Q: The target is a pseudouridine synthase from Pseudomonadota.

Target sequence: MSEIIVFNKPYQVMSQFTDSQNRTHLGDYIDQPGFYPAGRLDYDSEGLMLLTDDGKLQQKISGSGWHKTYLIQVEGILKTKELQRLRTGITIKDYQAKAVEVAVMAKKPGWLWPRTPPVRFRKKIPTSWLTITLNQGKNRQVRHMLAAVHLPVLRLIRIKIGDIEMAGLKPGEWQMQTV

Starting binder: QTRREEIRALRRELRAFRRFRRRQRREAQEARAQGVPVDPDDDEGNNAAAAAFNPQRQEQYASYERWMERMLRRAEQ

This is the structural model for those sequences.
């Protein structure tokens, strides 16, 4: 049995324990030695990060076998043809990007914390919400996929890794869990 | 007494993490010798070789090691 830290990474936090440019980072939130990151999130992304004390578990979590689900706010309205492209595959540079699952949301979830600083919108352009589940993890992949269907990402939140969910954690909070 | 236990735990964890990094580097070298392609954009590390050659993942590991070294130094004061 292995232990993990489940962490809700805030917006504009480096997913590493130190930073030479003094940006906010994991060391500002987590003071538990022995647990290191199992994967990364972009500085401008939010949500679920896992940390582990087990190198084999680290490889499983950060590998393709553990699916990752993202909650996304995009500029524009998501229509059937964009959904179909996301599900069937999009060519990005030198790889095929394909969602395992895509779901449209009628509105943002009621549990979603506000982003600090707030997301800036263009007043005349609607926004919409969706989830995407991936078994791939290329650099900034969700952003590239949605840009390719002309729905630029405004907010990107990882909400699930394998069977692990946020468990009610607020931004910057973390808890220990056995897996 | 509790301080000594903390220092021993920190040393143990740091040694374990350094072993993990060495293992990862060895796996990457073996994969390269076998001709496994390296993709520096693979953030999730679909295999050990890809993770070992991703600069952002390597900085993530280095930053954790530096953080642990700092914690150990503070405990030893």
């Amino acid at each position: 049995m292995s232990e993990i830290i489940v962490f809700n990474k805030p917006y504009q936090v480096m997913s590493q324990f130190t930073d030479s440019q003094n940006r906010t980072h994991l060391g500002d939130y987590i003071d538990q030695p022995g647990f290191y990151p199992a994967g990364r999130l972009d500085y401008d992304s939010e949500g679920l990060m896992l940390l582990t004390d087990d190198g084999k578990l680290q490889q499983k979590i950060s590998g393709s076998g553990w699916h990752k689900t993202y909650l996304i706010q995009v500029e524009g309205i998501l229509k059937t043809k964009e959904l179909q492209r996301l599900r069937t595959g999009i060519t990005i540079k030198d790889y095929q990007a394909k969602a395992v699952e895509v779901a449209v949301m009628a509105k943002k979830p009621g549990w979603l914390w506000p982003r600090t600083p707030p997301v800036r919108f263009r007043k005349k352009i609607p926004t919409s919400w969706l989830t995407i589940t991936l078994n791939q993890g290329k650099n900034r992949q969700v952003r590239h996929m949605l840009a390719a269907v002309h729905l630029p990402v405004l907010r990107l939140i990882r909400i699930k890794i394998g069977d692990i969910e946020m468990a009610g954690l607020k931004p910057g909070e973390w808890q220990m869990q056995t897996v | 007494q509790t301080r000594r236990e903390e220092i021993r735990a920190l040393r143990r964890e740091l040694r374990a993490f350094r072993r993990f990094r060495r293992r990862q580097r060895r796996e990457a070298q073996e994969a390269r010798a076998q001709g496994v392609p390296v993709d520096p954009d693979d953030d999730e590390g679909n295999n050990a070789a890809a993770a070992a050659f991703n600069p952002q993942r390597q900085e993530q590991y280095a930053s954790y090691e530096r953080w642990m070294e700092r914690m150990l130094r503070r405990a030893e004061q």

All structures and effects of sequence changes are computed predictions, not measurements.

With the starting binder as the reference, is F17M+E44Q a gain, a loss or neutral for binding?

A: A predicted loss. Binder M17 still rests against target Y36, though binder F20 loses Y36 and G55. Uncharged Q44 gives up salt bridges to target K68 and R158 and hydrogen-bonds to R40 and S62. Either swap could be responsible.

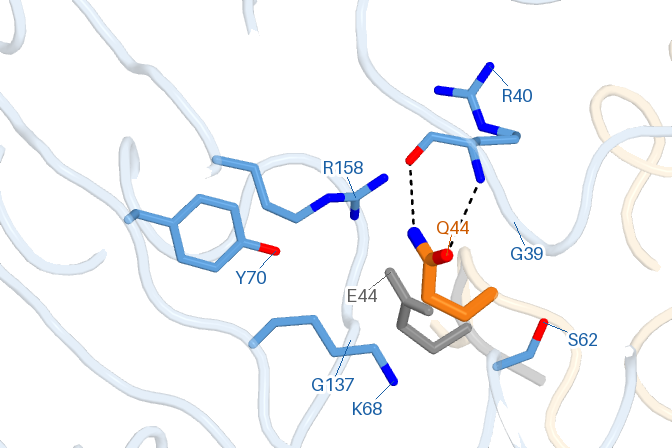
E44Q near target R40, S62, K68 and R158, with the old side chain gray, the new one orange and target residues blue. In every panel, a dashed line is a polar contact in that particular model; the discussion ignores those that don't recur across predictions.

Q: What does S63N+Y64F do to affinity?

A: It lowers predicted affinity sharply, leaving no reliable bound structure. In the reference's third helix, S63 hydrogen-bonds to the target backbone at F17, and Y64 at G34 and F35. Phenylalanine lacks tyrosine's hydroxyl, a plausible cost, but asparagine may also fit poorly.

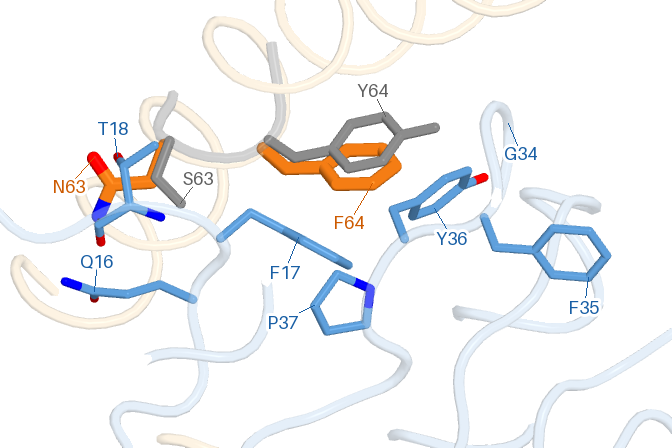
S63N+Y64F beside target F17, T18, G34 and F35.

Q: Does L10I+D41E+Y64L cost us anything?

A: Yes, much of the predicted binding, and the binder's placement becomes uncertain. Its original L10 touches target P33, while D41 pairs backbones with target N139. Leucine at 64 removes both the hydroxyl and the ring that lies against target F17, F35 and Y36, which may contribute.

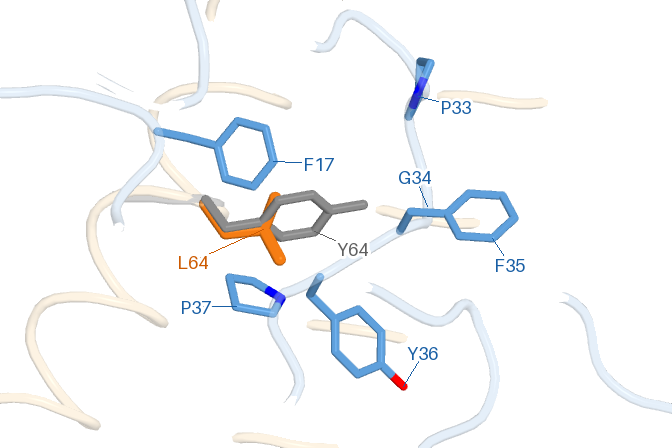
Y64L among target F17, G34, F35 and Y36.

Q: My colleague thinks E27R+D41N+Q60R binds more poorly than the reference. Is that so?

A: Yes, far more poorly in the prediction, with no trustworthy complex. In the reference, E27 hydrogen-bonds to target Q59, and Q60 to the target backbone at S15 and G39. A longer, positive arginine at 60 may sit badly beside target R40, though that swap isn't isolated.

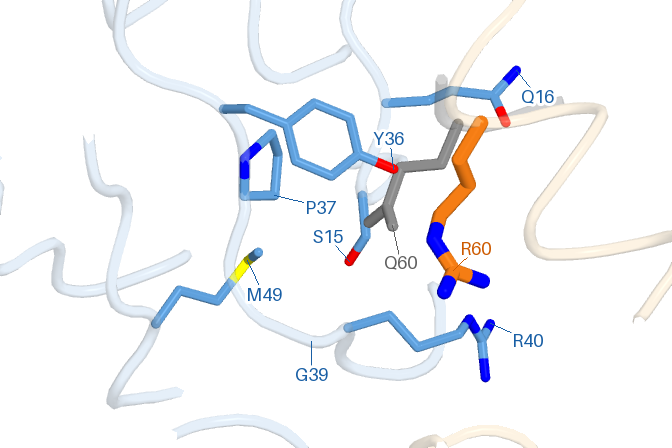
Q60R near target S15, G39 and R40.

Q: Rate E44D+E59L+Q60N: helps, hurts or neutral?

A: It hurts modelled binding badly, and the new contacts can't be trusted. Binder E59 only grazes target Q16 in the reference. The other swaps preserve chemistry but shorten each side chain by one carbon, perhaps putting their partners out of reach.

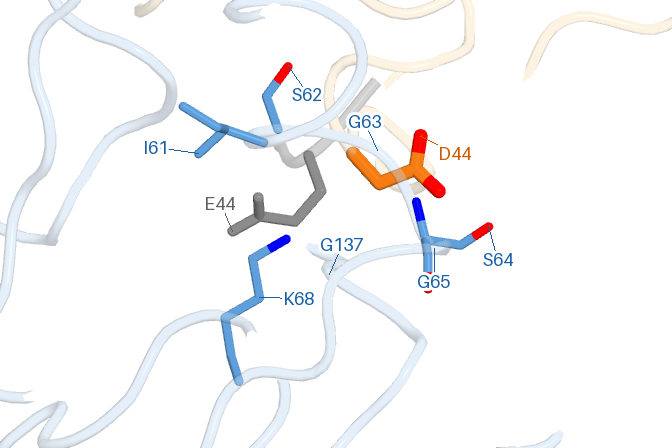
E44D, overlaid on the reference pose, near target S62, K68 and G137.

Q: Should N46H+S63T+Y64W be considered a downgrade?

A: Yes, a large predicted downgrade, without a dependable pose. The reference's N46 just brushes target S64, whereas S63 and Y64 both bond to target backbone. A branched threonine or bulky tryptophan could disturb that close fit.

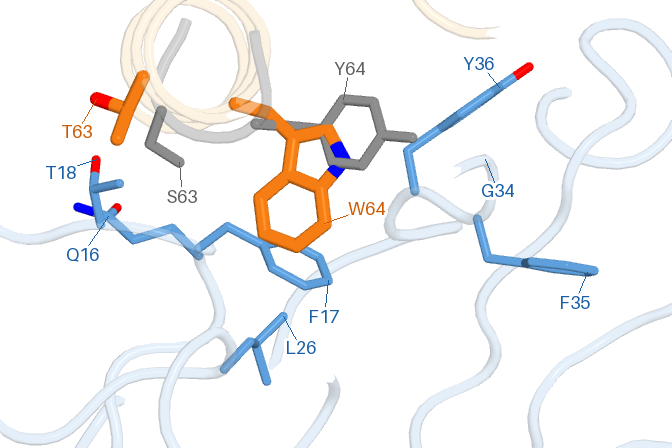
S63T+Y64W, overlaid on the reference pose, beside target F17, T18 and Y36.

Q: Label E27Y+N46Q+R57L as gain, loss or neutral.

A: Neutral in the prediction, so the reference stays. Binder Q46 reaches target G63, S64 and Q136 and hydrogen-bonds to Q59 and N135. However, Y27 loses its hold on target Q59, and L57 keeps target R40 but not G39. Gains and losses may cancel.

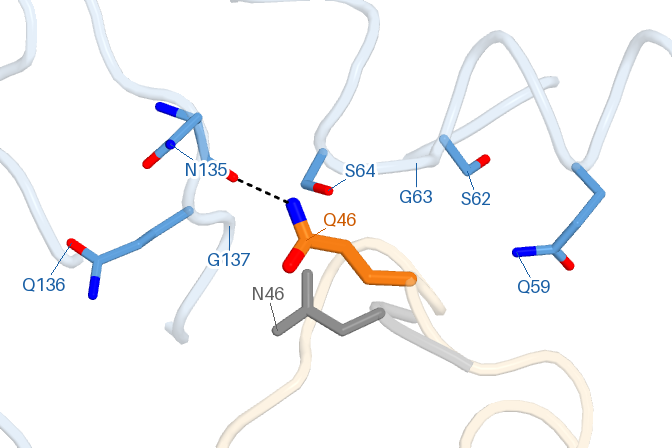
N46Q among target Q59, G63, S64, N135 and Q136.

Q: How does S63M+Y64F+R66Y affect affinity?

A: Expected affinity falls steeply, and no clear binding arrangement emerges. The binder's S63 and Y64 hydroxyls disappear, along with the arginine that hydrogen-bonds to target T18. Removing these polar groups together may leave this patch poorly matched.

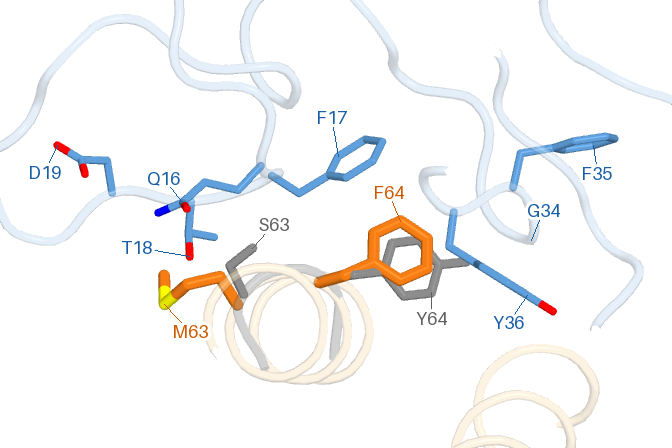
S63M+Y64F, overlaid on the reference pose, near target F17, T18, G34 and F35.

Q: Is there a binding cost to E13R+Y64H?

A: No, predicted binding holds, though neither swap is kept. Binder R13 adds a salt bridge to target D53. H64 loses the bond to target F35 but keeps the one to G34's backbone, and still lies against F17 and Y36. A compact hydrogen-bonding ring may suffice, unless R13 is masking a loss.

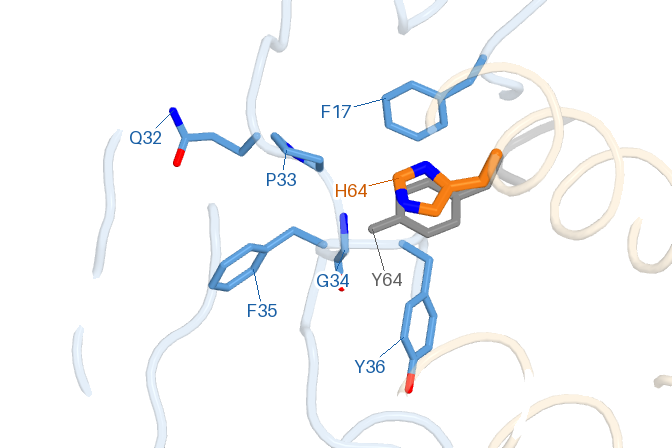
Y64H beside target F17, P33, G34 and Y36.

Q: My colleague expects E13Q+E44F to bind more poorly. Do you agree?

A: No, it is predicted to bind more strongly and becomes the reference. Binder Q13 touches target G34 as before. In the binder's loop, F44 trades salt bridges for packing against target G63, S64 and N135 through G137. The broad ring may suit these target loops, although the swaps share the credit.

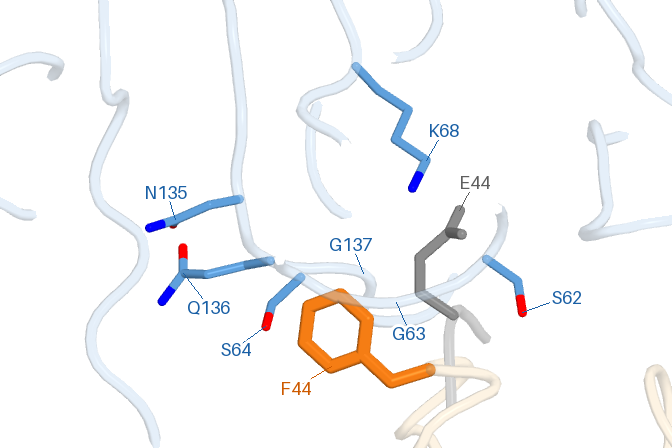
E44F among target G63, S64, K68, N135 and G137.

Q: Does R57I+S63D help, hurt or make no difference?

A: It hurts predicted binding. Binder I57 removes a positive charge near target R40 but hardly contacts it. D63 adds hydrogen bonds to target T18, while binder R66 loses its own. Binder D41 and N54 also lose bonds to target N139, so the losses may outweigh the gains.

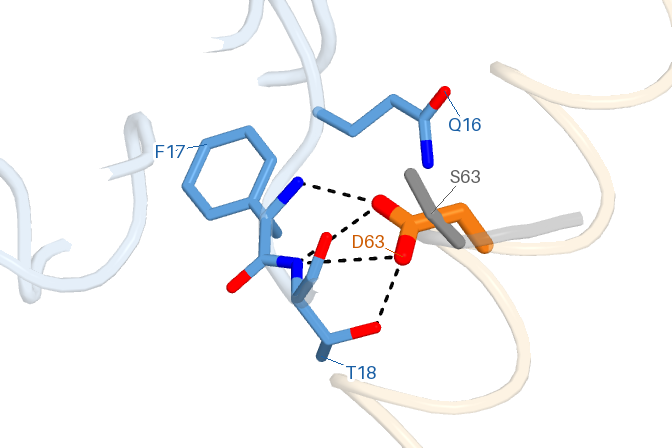
S63D beside target Q16, F17 and T18.

Q: Would R57S+M68F count as a downgrade?

A: Yes, a computed downgrade. Binder S57 hydrogen-bonds to target R40, and F68 covers target P33 as methionine does, so local contacts don't explain it. Farther away, binder F44 loses target S64 and N135.

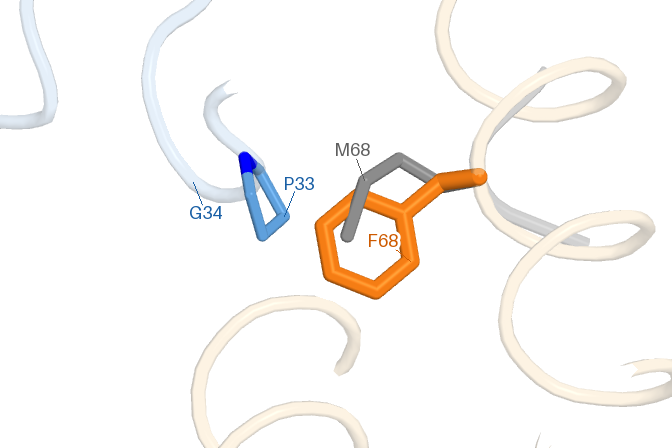
M68F next to target P33 and G34.

Q: Is F20Q+Q60A a gain, a loss or neutral?

A: A large predicted loss. Binder Q20, in the first helix, hydrogen-bonds to target Y36 but loses Q58. Alanine at 60 cannot make glutamine's bonds to target S15 and G39, and leaves P37 and R40 too. That probably matters, though removing the F20 ring may also.

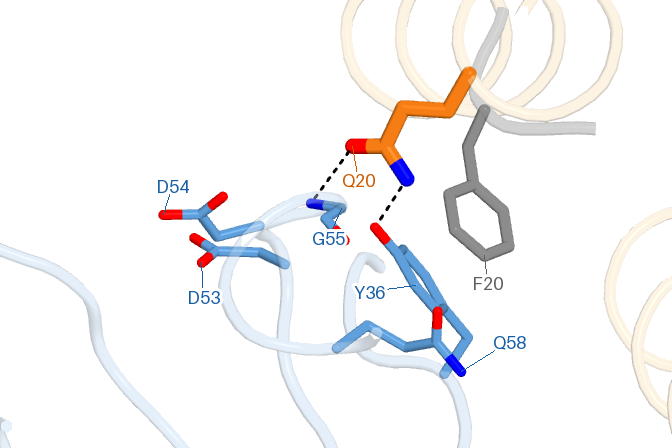
F20Q near target Y36, G55 and Q58.

Q: What does F44N+Y61I do to affinity?

A: Nothing meaningful; predicted affinity holds, and the reference is unchanged. Binder N44 replaces most of the ring's packing with hydrogen bonds to the target backbone at R40 and G137, suggesting an aromatic isn't essential. I61 gives up only a faint contact with target Q58.

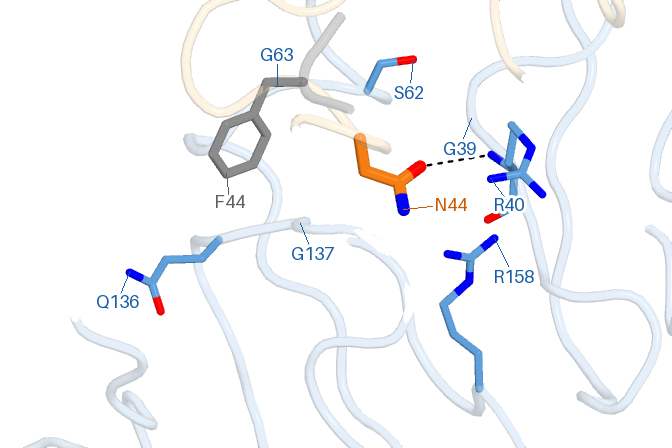
F44N near target R40, G63, Q136 and G137.

Q: Does Q13L+S63Q+W67L cost us binding?

A: Yes, heavily by prediction, with no credible docked structure. The reference's Q13 touches target G34, while W67 spans target F17, T18, D31 and P33. Leucine likely covers less of that patch, and glutamine at 63 may crowd serine's site.

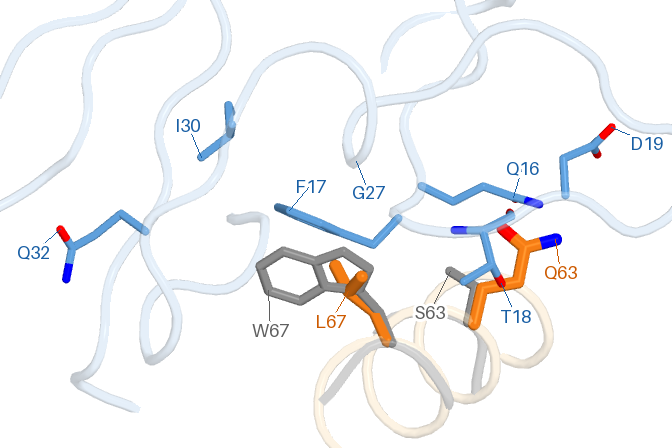
S63Q+W67L, overlaid on the reference pose, near target Q16, F17, T18 and I30.

Q: Is D42L+N46D+A48P a weaker binder, as my colleague suspects?

A: No, it is modelled as stronger and becomes the reference. Binder D46 hydrogen-bonds to target S64, where asparagine touches G63. P48, in the second helix, settles against target Q59, S62 and G63, whereas alanine has no lasting contact. L42, like the aspartate it replaces, only skims the target. Proline may add rigidity as well as packing, but no variant separates these swaps.

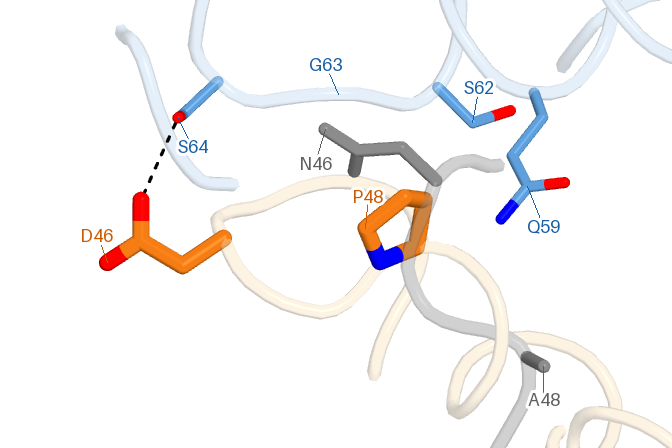
N46D+A48P beside target Q59, S62, G63 and S64, with the old binder overlaid on the new pose.

Q: Which design comes out best overall?

A: The one carrying E13Q+D42L+E44F+N46D+A48P, predicted to bind far better than the start.

Final sequence: QTRREEIRALRRQLRAFRRFRRRQRREAQEARAQGVPVDPDLDFGDNPAAAAFNPQRQEQYASYERWMERMLRRAEQ

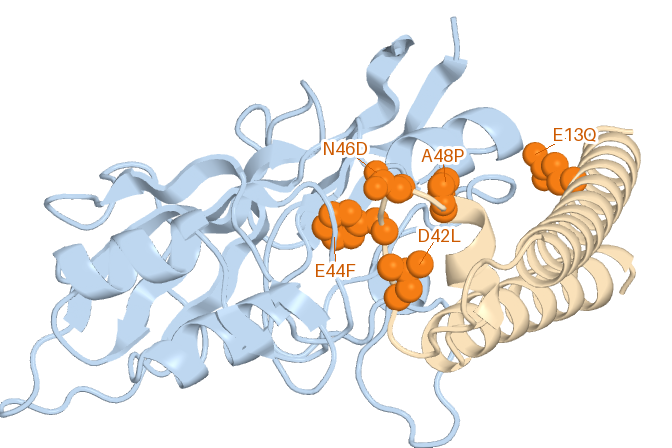
The final complex, with the target pale blue, the binder pale orange and changed side chains as orange spheres.

Q: What does this target want from a binder?

A: The predictions favor a third helix that hydrogen-bonds to target backbone through glutamine at 60, a small serine at 63 and a polar ring at 64, tyrosine or possibly histidine. Around these, they favor hydrophobic cover: binder W67 and M68 on target P33, and binder F17 and F20 on target Y36.

They also favor a binder loop that pairs backbones with target G137 and N139, followed by F44 for packing, D46 for hydrogen bonding and P48 against target Q59, S62 and G63. Position 44 appears not to need a charge, and asparagine may serve there.

Since swaps always come in groups, the cautions are inferences: avoid replacing Q60, enlarging S63, shrinking W67, or giving position 64 a nonpolar or oversized side chain.